The target is small ribosomal subunit protein eS17.

Target sequence: MGKVRINVVKRTARKLLQMYPDLFTRDFEHNKKVVSQLIEVNSKKLRNQIAGYITHLKKVEERRQKVELREEYL

Starting nanobody, numbered sequentially along the chain: EVQLLESGGGLVQPGGSLRLSCAASGFSSKRGILSWVRQAPGKGPEWVSGILYSGDYKMYADSVKGRFTISRDNSKNTLYLQMNSLRAEDTAVYYCARLNVIPFGEPPPNEYRGQGTLVTVSS

Backbone model:
């Protein structure tokens, strides 16, 4: 495990999503390319962790939307 | 000192074509995402398209896929948006913008954009 600050990774990812919600998708390779152009950091690991968390948040958002649509179960 | 100047807007009939240009200067970094954003009267801004500064990855909003093409001329520091098959709902002020490079762990700075160019699609 490197010297990565997980809270800073999550905060950075949330801020990027807040600022540019349309730039990010559920595709990690896409998100990695976008993060690589928006964040100045020397560590490829940190960059990938930010992109990975963004990808996770996009997938979570989509699942929550699908759960809301399942209200027809009730 | 970053300066962005949009041009190429005008009045065009539905189904027509128009090419927007954005002249850029003052960038010290060769990183970032160059984008087109539009704002119709009484509506909020809508991201339309983006391209990596390198020019090798292009992105489009679903509403314009297949009709708009973003491109960049590195030798002239110029961003283009080719708009084909225009529709009335494409009427807006179009802005080019550069999304800033953000130092890790710092708050993001404001986005740079120009004054915009008006595109009107009407019979």
């Amino acid at each position: 495990m490197g010297k990565v600050r997980i809270n800073v990774v999550k905060r950075t990812a949330r801020k990027l999503l807040q600022m540019y919600p349309d730039l990010f998708t559920r595709d990690f390779e896409h998100n990695k390319k976008v993060v690589s152009q928006l964040i100045e950091v020397n560590s490829k690991k940190l960059r990938n962790q930010i992109a990975g968390y963004i990808t996770h948040l996009k997938k979570v958002e989509e699942r929550r939307q699908k759960v809301e649509l399942r209200e027809e179960y009730l | 000192e970053v300066q962005l100047l949009e041009s190429g807007g005008g009045l065009v009939q539905p189904g027509g074509s128009l090419r927007l240009s954005c002249a850029a200067s003052g960038f010290s970094s060769k990183r970032g995402i160059l984008s087109w954003v539009r704002q119709a009267p009484g509506k909020g801004p809508e991201w339309v398209s983006g391209i990596l500064y390198s020019g090798d990855y292009k992105m489009y909003a679903d509403s314009v896929k297949g009709r708009f093409t973003i491109s960049r001329d590195n030798s002239k520091n110029t961003l283009y948006l080719q708009m084909n098959s225009l529709r009335a709902e494409d009427t807006a002020v179009y802005y080019c913008a550069r999304l800033n490079v953000i130092p890790f762990g710092e708050p993001p700075p404001n986005e740079y954009r120009g004054q915009g160019t008006l595109v009107t699609v009407s019979s």

Every structure and outcome here comes from a structure prediction model, and no binding has been measured.

## Trial 1: Ile33

The first substitution is asparagine in place of Ile33, in the binder's CDR1. The starting design cannot be placed reliably on the target, so the isoleucine has no contacts to assign. The variant scores below the start, which remains the running best. Its placement is uncertain too, and a cost from losing hydrophobic surface is only a guess.

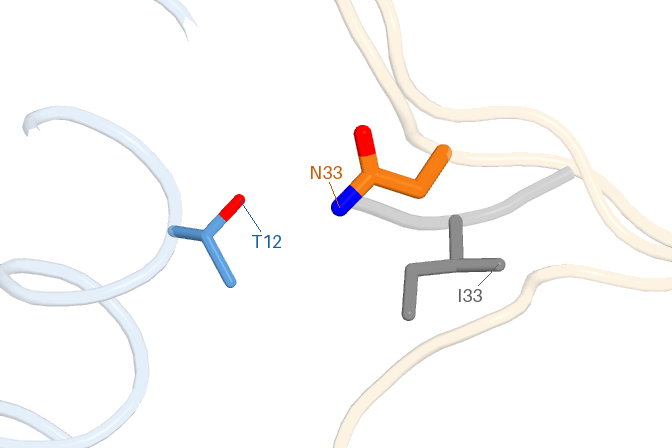
Asparagine (orange) in place of Ile33 (gray), with target Thr12 (blue) and the old binder laid onto the new pose. Each close-up shows one of several predicted models, with close polar atoms joined by dashes; the text goes by what most predictions agree on, which may be fewer bonds.

## Trial 2: Ile102

Again from the start, CDR3 takes valine in place of Ile102, whose contacts are likewise unknown. Predicted binding is stronger, and this becomes the running best. The binder now settles into a defined position, with the Val102 backbone hydrogen-bonded to the backbone of target Leu38 and Glu40. Valine keeps the β-branching that favors an extended chain, and being a carbon smaller may let the backbones meet more easily.

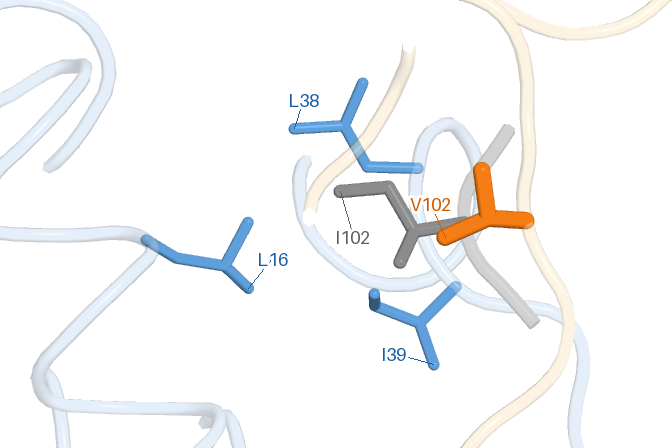
Valine in place of Ile102, with target Leu16, Leu38 and Ile39.

## Trial 3: Arg31

Lysine in place of Arg31 alters a CDR1 residue that forms a salt bridge with target Glu40. The variant underperforms the running best in silico and has no dependable placement. The charge is conserved, so the loss may reflect the reach and hydrogen-bonding geometry of arginine, at least in a design that uses this salt bridge.

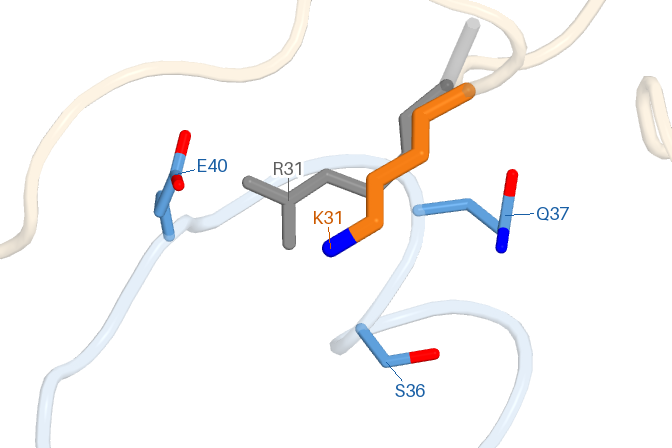
Lysine in place of Arg31, with target Ser36, Gln37 and Glu40.

## Trial 4: Ser54 and Glu111

This trial combines glycine in place of Ser54, in CDR2, with aspartate in place of Glu111, in CDR3. The serine has no consistent partner, and the glutamate only grazes target Tyr20. Predicted affinity is far lower, and the docking becomes uncertain. Such sparse contacts do not explain the drop; altered loop conformations are one possibility.

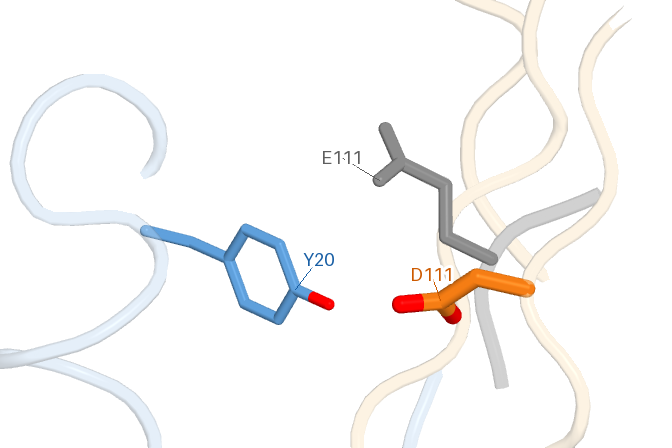
Aspartate in place of Glu111, laid onto the earlier design's pose, with target Tyr20.

## Trial 5: Gly32 and Leu99

Next come serine in place of Gly32 and tryptophan in place of Leu99. The CDR1 glycine hydrogen-bonds through its backbone to target Gln37, while the CDR3 leucine lies against target Tyr20 and Leu38. The pair scores far below the running best, with no clear binding position. Both substitutions add bulk where the chains are already close, so either could cause crowding.

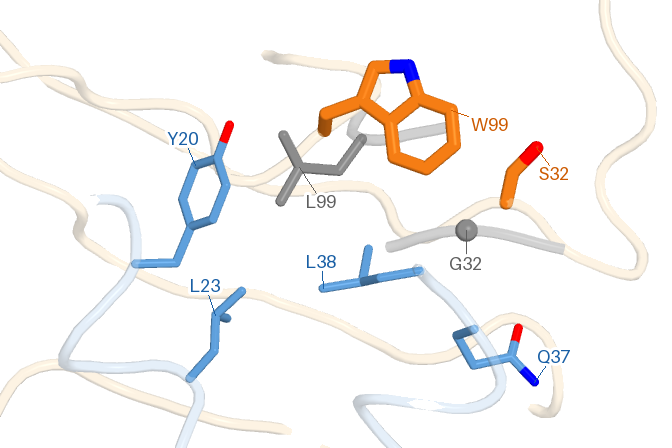
Tryptophan in place of Leu99 and serine in place of Gly32, laid onto the earlier pose, with target Tyr20, Leu23, Gln37 and Leu38.

## Trial 6: Arg31 and Pro103

Lysine in place of Arg31 returns, alongside aspartate in place of Pro103 in CDR3. Both old residues meet target Glu40, the arginine by its salt bridge and the proline only lightly. Predicted binding is much weaker, and no reliable complex emerges. The drop exceeds that for lysine alone, suggesting that aspartate adds a cost, perhaps by repelling target Glu40 or loosening the loop.

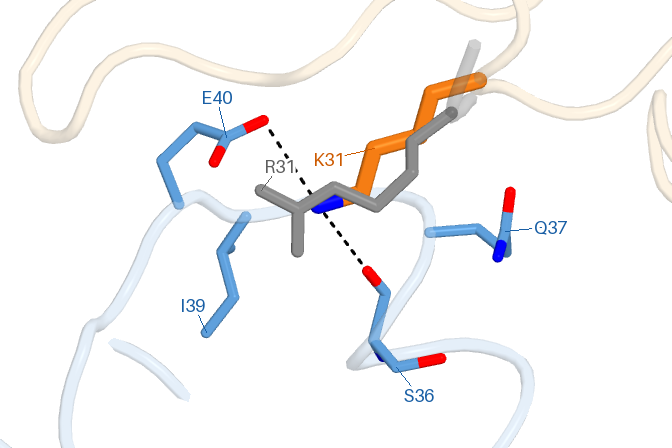
Lysine in place of Arg31, with target Ser36, Gln37, Ile39 and Glu40.

## Trial 7: Gly32 and Val101

Here the binder has alanine in place of Gly32 and proline in place of Val101. The glycine hydrogen-bonds to target Gln37, and the CDR3 valine rests along target Gln37 through Glu40. This variant outperforms the running best in silico, and both substitutions carry forward.

Pro101 sits against target Leu38 and Glu40, while Ala32 only brushes target Gln37. In CDR2, Leu52 now meets target Lys33 and Tyr53 gains a backbone hydrogen bond to target Gln37, although the binder's Arg31 loses its salt bridge. Proline may hold CDR3 in a shape suited to backbone pairing, but this trial alone cannot apportion the credit.

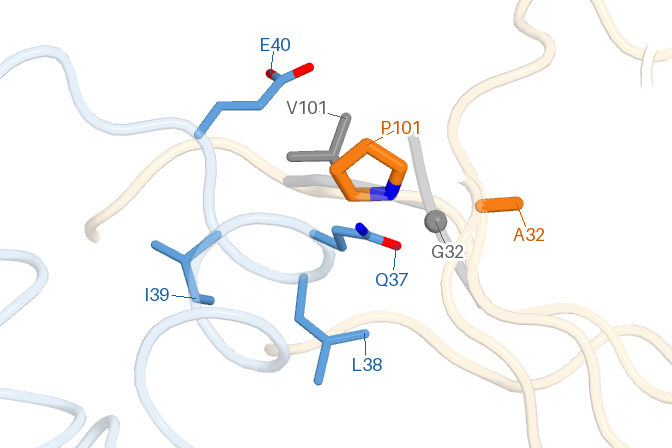
Proline in place of Val101 and alanine in place of Gly32, with target Gln37, Leu38, Ile39 and Glu40.

## Trial 8: Met59 and Pro109

The substitutions are leucine in place of Met59, a CDR2 residue touching target Leu23 and His30, and isoleucine in place of Pro109, a CDR3 residue whose backbone hydrogen-bonds to target Tyr20. The result scores far below the running best.

Leu59 keeps the methionine's partners, but Ile109 trades the hydrogen bond for contact with target Met19. The binder's Phe104 shifts from target Val9 to Thr12, and its Pro101 loses target Glu40. This suggests a displaced CDR3, though neither substitution is tested alone.

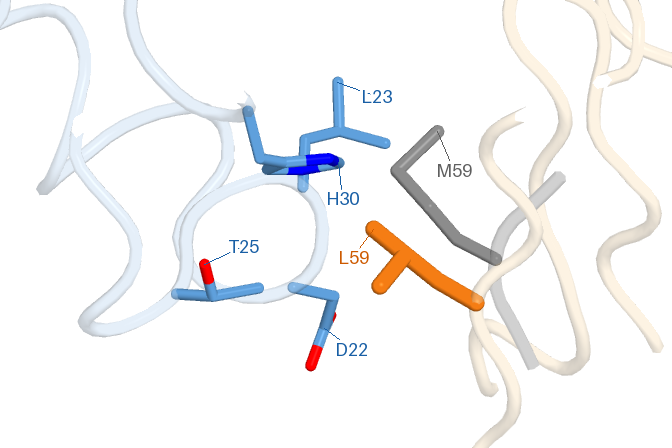
Leucine in place of Met59, with target Asp22, Leu23, Thr25 and His30.

## Trial 9: Ala32 and Phe104

Serine in place of Ala32 accompanies glycine in place of Phe104. The alanine just reaches target Gln37. The CDR3 phenylalanine nestles among target Val8, Val9, Ile39, Val41, Leu46 and Ile50, and pairs its backbone with that of target Glu40. Predicted affinity is much lower, and the binder has no settled position. Emptying that hydrophobic pocket is a likely cause, although serine may contribute.

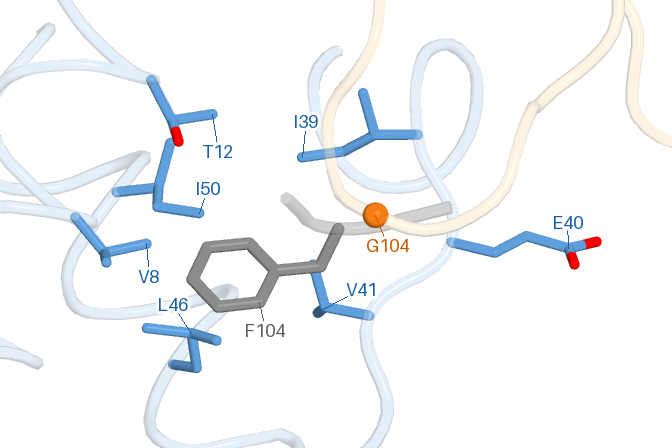
Glycine in place of Phe104, with target Val8, Thr12, Ile39, Glu40, Val41, Leu46 and Ile50.

## Trial 10: Arg31 and Ala32

CDR1 receives lysine in place of Arg31 and glycine in place of Ala32. At this stage the arginine hydrogen-bonds to the backbone of target Ser36, and the alanine grazes target Gln37. The variant scores above the running best and replaces it.

Gly32 regains a backbone hydrogen bond to target Gln37, while Lys31 skims target Ser36 and Gln37. The CDR2 contacts gained in trial 7 disappear, as does that between binder Met59 and target Leu23. Glycine may allow a closer approach, and arginine may matter less with its salt bridge already gone. This design differs from the trial 3 variant only by Pro101, which supports a benefit from the proline.

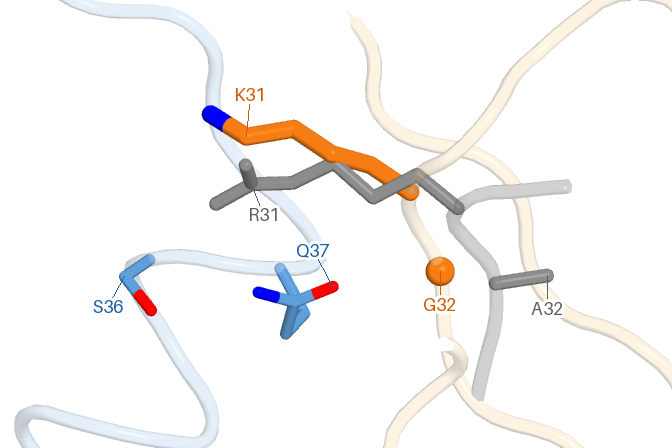
Lysine in place of Arg31 and glycine in place of Ala32, with target Ser36 and Gln37.

## Trial 11: Pro101

Leucine in place of Pro101 changes the residue lying against target Leu38 and Glu40. The variant underperforms by a wide margin in silico, and its contacts cannot be assigned. Proline, and to a lesser degree valine, is compact and restricts the backbone; the longer leucine probably gives less restraint and may not fit.

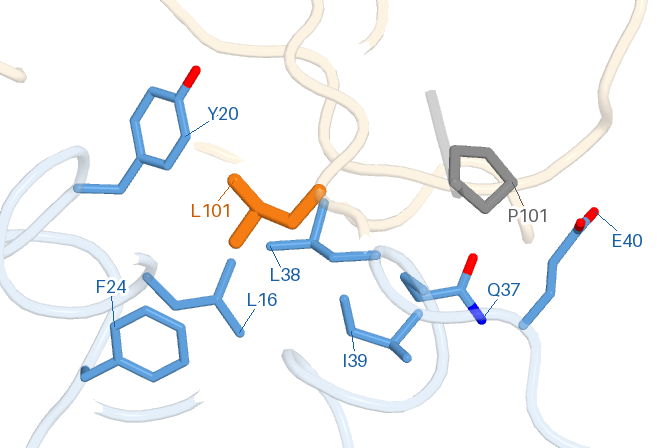
Leucine in place of Pro101, laid onto the earlier pose, with target Leu16, Tyr20, Phe24 and Gln37 through Glu40.

## Trial 12: Gly32

With leucine in place of Gly32, a large side chain enters where the binder's backbone hydrogen-bonds to target Gln37. Predicted binding is far weaker, and the complex is no longer well defined. Space here seems limited, since even the design with alanine lacks that hydrogen bond.

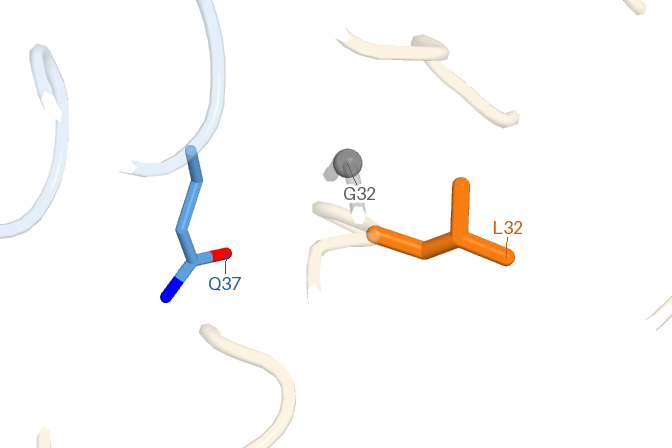
Leucine in place of Gly32, with target Gln37.

## Trial 13: Pro108

This trial puts tyrosine in place of Pro108, a CDR3 residue resting on Lys15 and Met19 in a target helix. It scores below the running best. Tyrosine keeps both partners, but neighboring Pro109 loses its hydrogen bond to target Tyr20 and instead leans on target Leu16 and Tyr20. The proline at 108 may help orient the backbone for that bond, and the added packing apparently does not compensate.

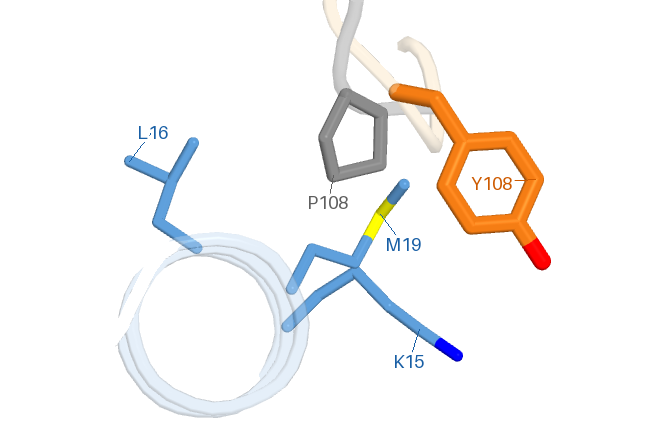
Tyrosine in place of Pro108, with target Lys15, Leu16 and Met19.

## Trial 14: Leu99 and Phe104

CDR3 now carries valine in place of Leu99, which contacts target Tyr20 and Leu38, and lysine in place of Phe104, which fills the hydrophobic pocket. Predicted affinity is far lower, with no trustworthy placement. Burying a charge among aliphatic side chains would be costly, and valine may fall short of the leucine's partners, but the two effects cannot be separated.

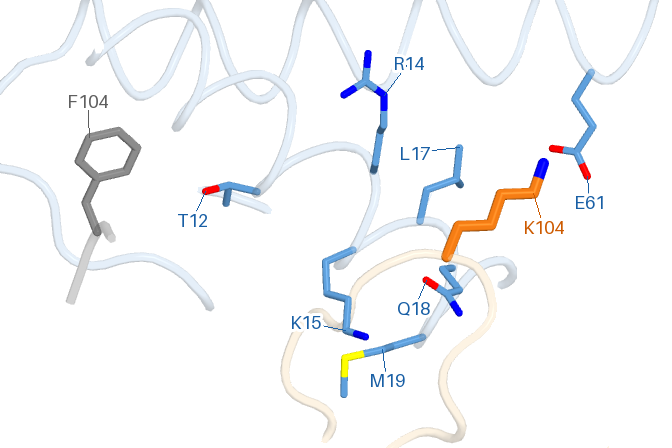
Lysine in place of Phe104, laid onto the earlier pose, with target Thr12, Arg14, Lys15, Leu17, Gln18, Met19 and Glu61.

## Trial 15: Val102

Methionine in place of Val102 changes the side chain of a residue paired, backbone to backbone, with target Leu38 and Glu40. In silico it underperforms the running best. The hydrogen bonds persist, so the contacts do not account for the difference. With valine ahead of both methionine and isoleucine, the position seems to prefer a small β-branched residue.

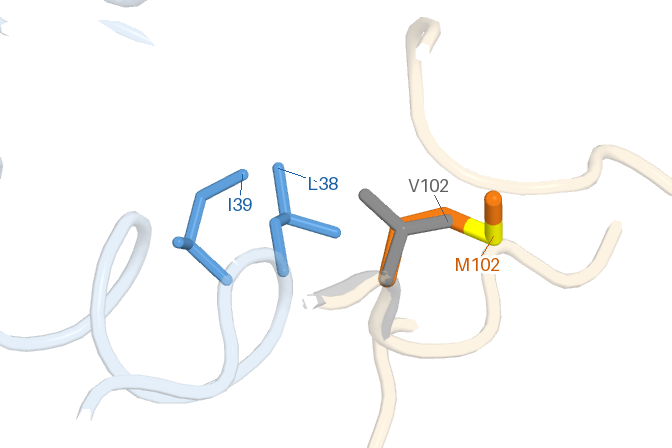
Methionine in place of Val102, with target Leu38 and Ile39.

## Trial 16: Val102 and Pro103

The same stretch takes isoleucine in place of Val102 and tyrosine in place of Pro103. The valine pairs with the backbone of target Leu38 and Glu40, and the proline lightly meets that glutamate. This combination scores far below the running best and cannot be docked with confidence. Isoleucine already trails valine in trial 2, and losing the proline's rigidity may compound the problem.

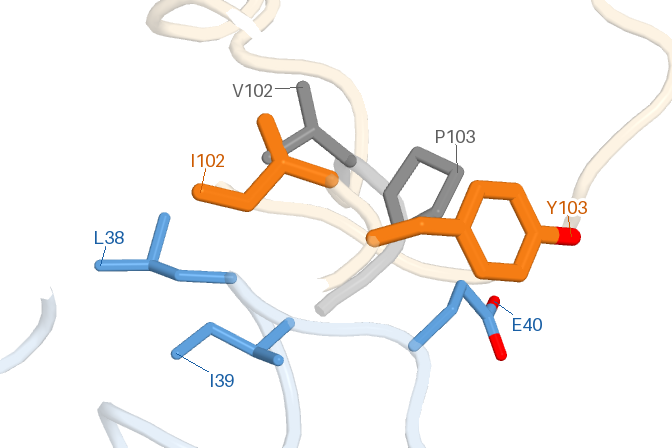
Isoleucine in place of Val102 and tyrosine in place of Pro103, with target Leu38, Ile39 and Glu40.

## Trial 17: Tyr53 and Met59

In CDR2, leucine in place of Tyr53 joins glutamate in place of Met59. The tyrosine makes glancing contact with target Gln37, and the methionine lies against target His30. Predicted binding is weaker.

Leu53 still grazes target Gln37, while Glu59 only skims target Thr25 and His30. Binder Leu52 gains target Lys33, but Ile33 comes away from target Val34 and Gln37, and Tyr57 loses its hydrogen bond to target His30. A charge at 59 may unsettle this face of the binder, though the leucine could share responsibility.

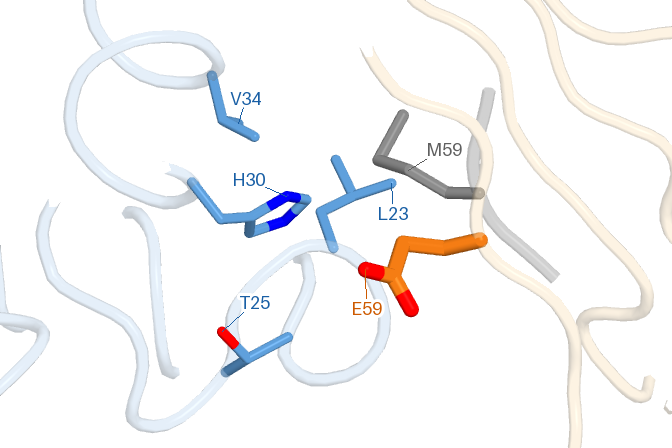
Glutamate in place of Met59, with target Leu23, Thr25, His30 and Val34.

## Trial 18: Tyr53 and Phe104

Glutamine in place of Tyr53, at the fringe of target Gln37, comes with histidine in place of Phe104, in the hydrophobic pocket. Predicted affinity is lower than for the running best. Gln53 keeps the same faint contact. His104 retains the backbone bond to target Glu40 and touches target Val41 and Leu46, but misses Val8, Val9, Ile39 and Ile50. Its smaller, more polar ring probably fills the pocket only in part.

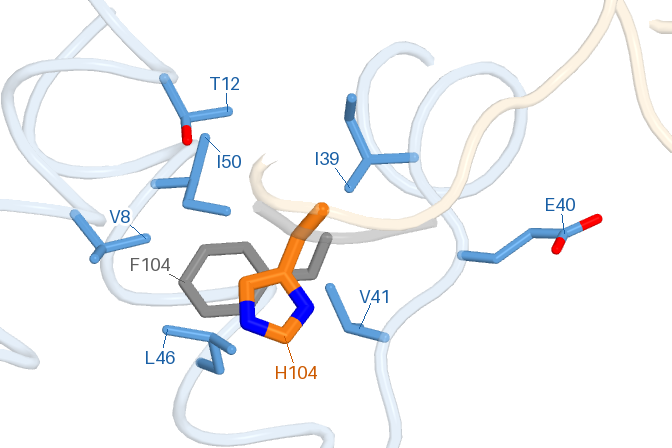
Histidine in place of Phe104, with target Val8, Thr12, Ile39, Glu40, Val41, Leu46 and Ile50.

## The overall best

The trial 10 design ranks highest: EVQLLESGGGLVQPGGSLRLSCAASGFSSKKGILSWVRQAPGKGPEWVSGILYSGDYKMYADSVKGRFTISRDNSKNTLYLQMNSLRAEDTAVYYCARLNPVPFGEPPPNEYRGQGTLVTVSS

It carries lysine in place of Arg31, proline in place of Val101 and valine in place of Ile102. It scores far above the start, and its interface is predicted with moderate confidence.

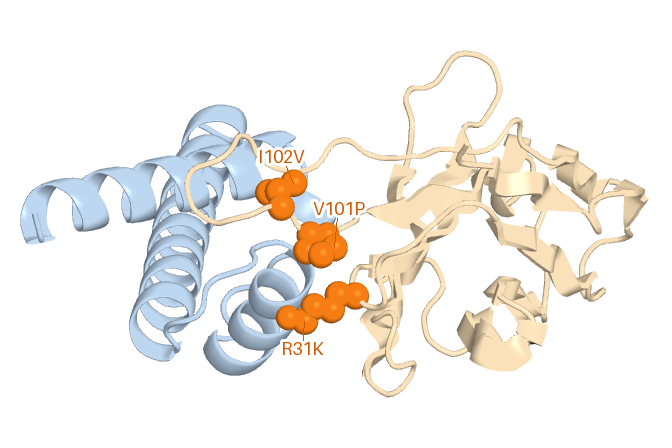
The whole final complex, with the target pale blue, the binder pale orange and the side chains that differ from the start as orange spheres.

## What the predictions favor

The predictions favor a CDR3 that pairs its backbone with target Leu38 and Glu40. Compact, conformationally restricted residues suit this stretch: proline at 101, valine at 102 and probably proline at 103. Beside them, a large nonpolar ring at 104 fills the pocket formed by target Val8, Val9, Ile39, Val41, Leu46 and Ile50. The binder's Leu99 covers target Tyr20 and Leu38, its Pro108 rests on target Lys15 and Met19, and its Pro109 offers a backbone hydrogen bond to target Tyr20.

Outside CDR3, glycine at 32 lets the backbone reach target Gln37, and hydrophobic Ile33 covers target Leu23, Val34, Gln37 and Leu38. In CDR2, Leu52 meets target Gln37, while Tyr57 and Met59 gather around target His30. Framework Trp47 lies on target Asp22 and Leu23, although binder positions 47, 52 and 57 are never varied.

The predictions disfavor bulk at 32, longer side chains at 101 and 102, asparagine at 33 and tyrosine at 108. On the less certain evidence of paired substitutions, they also argue against small, polar or charged residues at 104, acidic residues at 59 or 103, and replacing Leu99 or Pro109. Even residues with little target contact, such as the binder's Ser54 and Glu111, cannot be assumed free to change.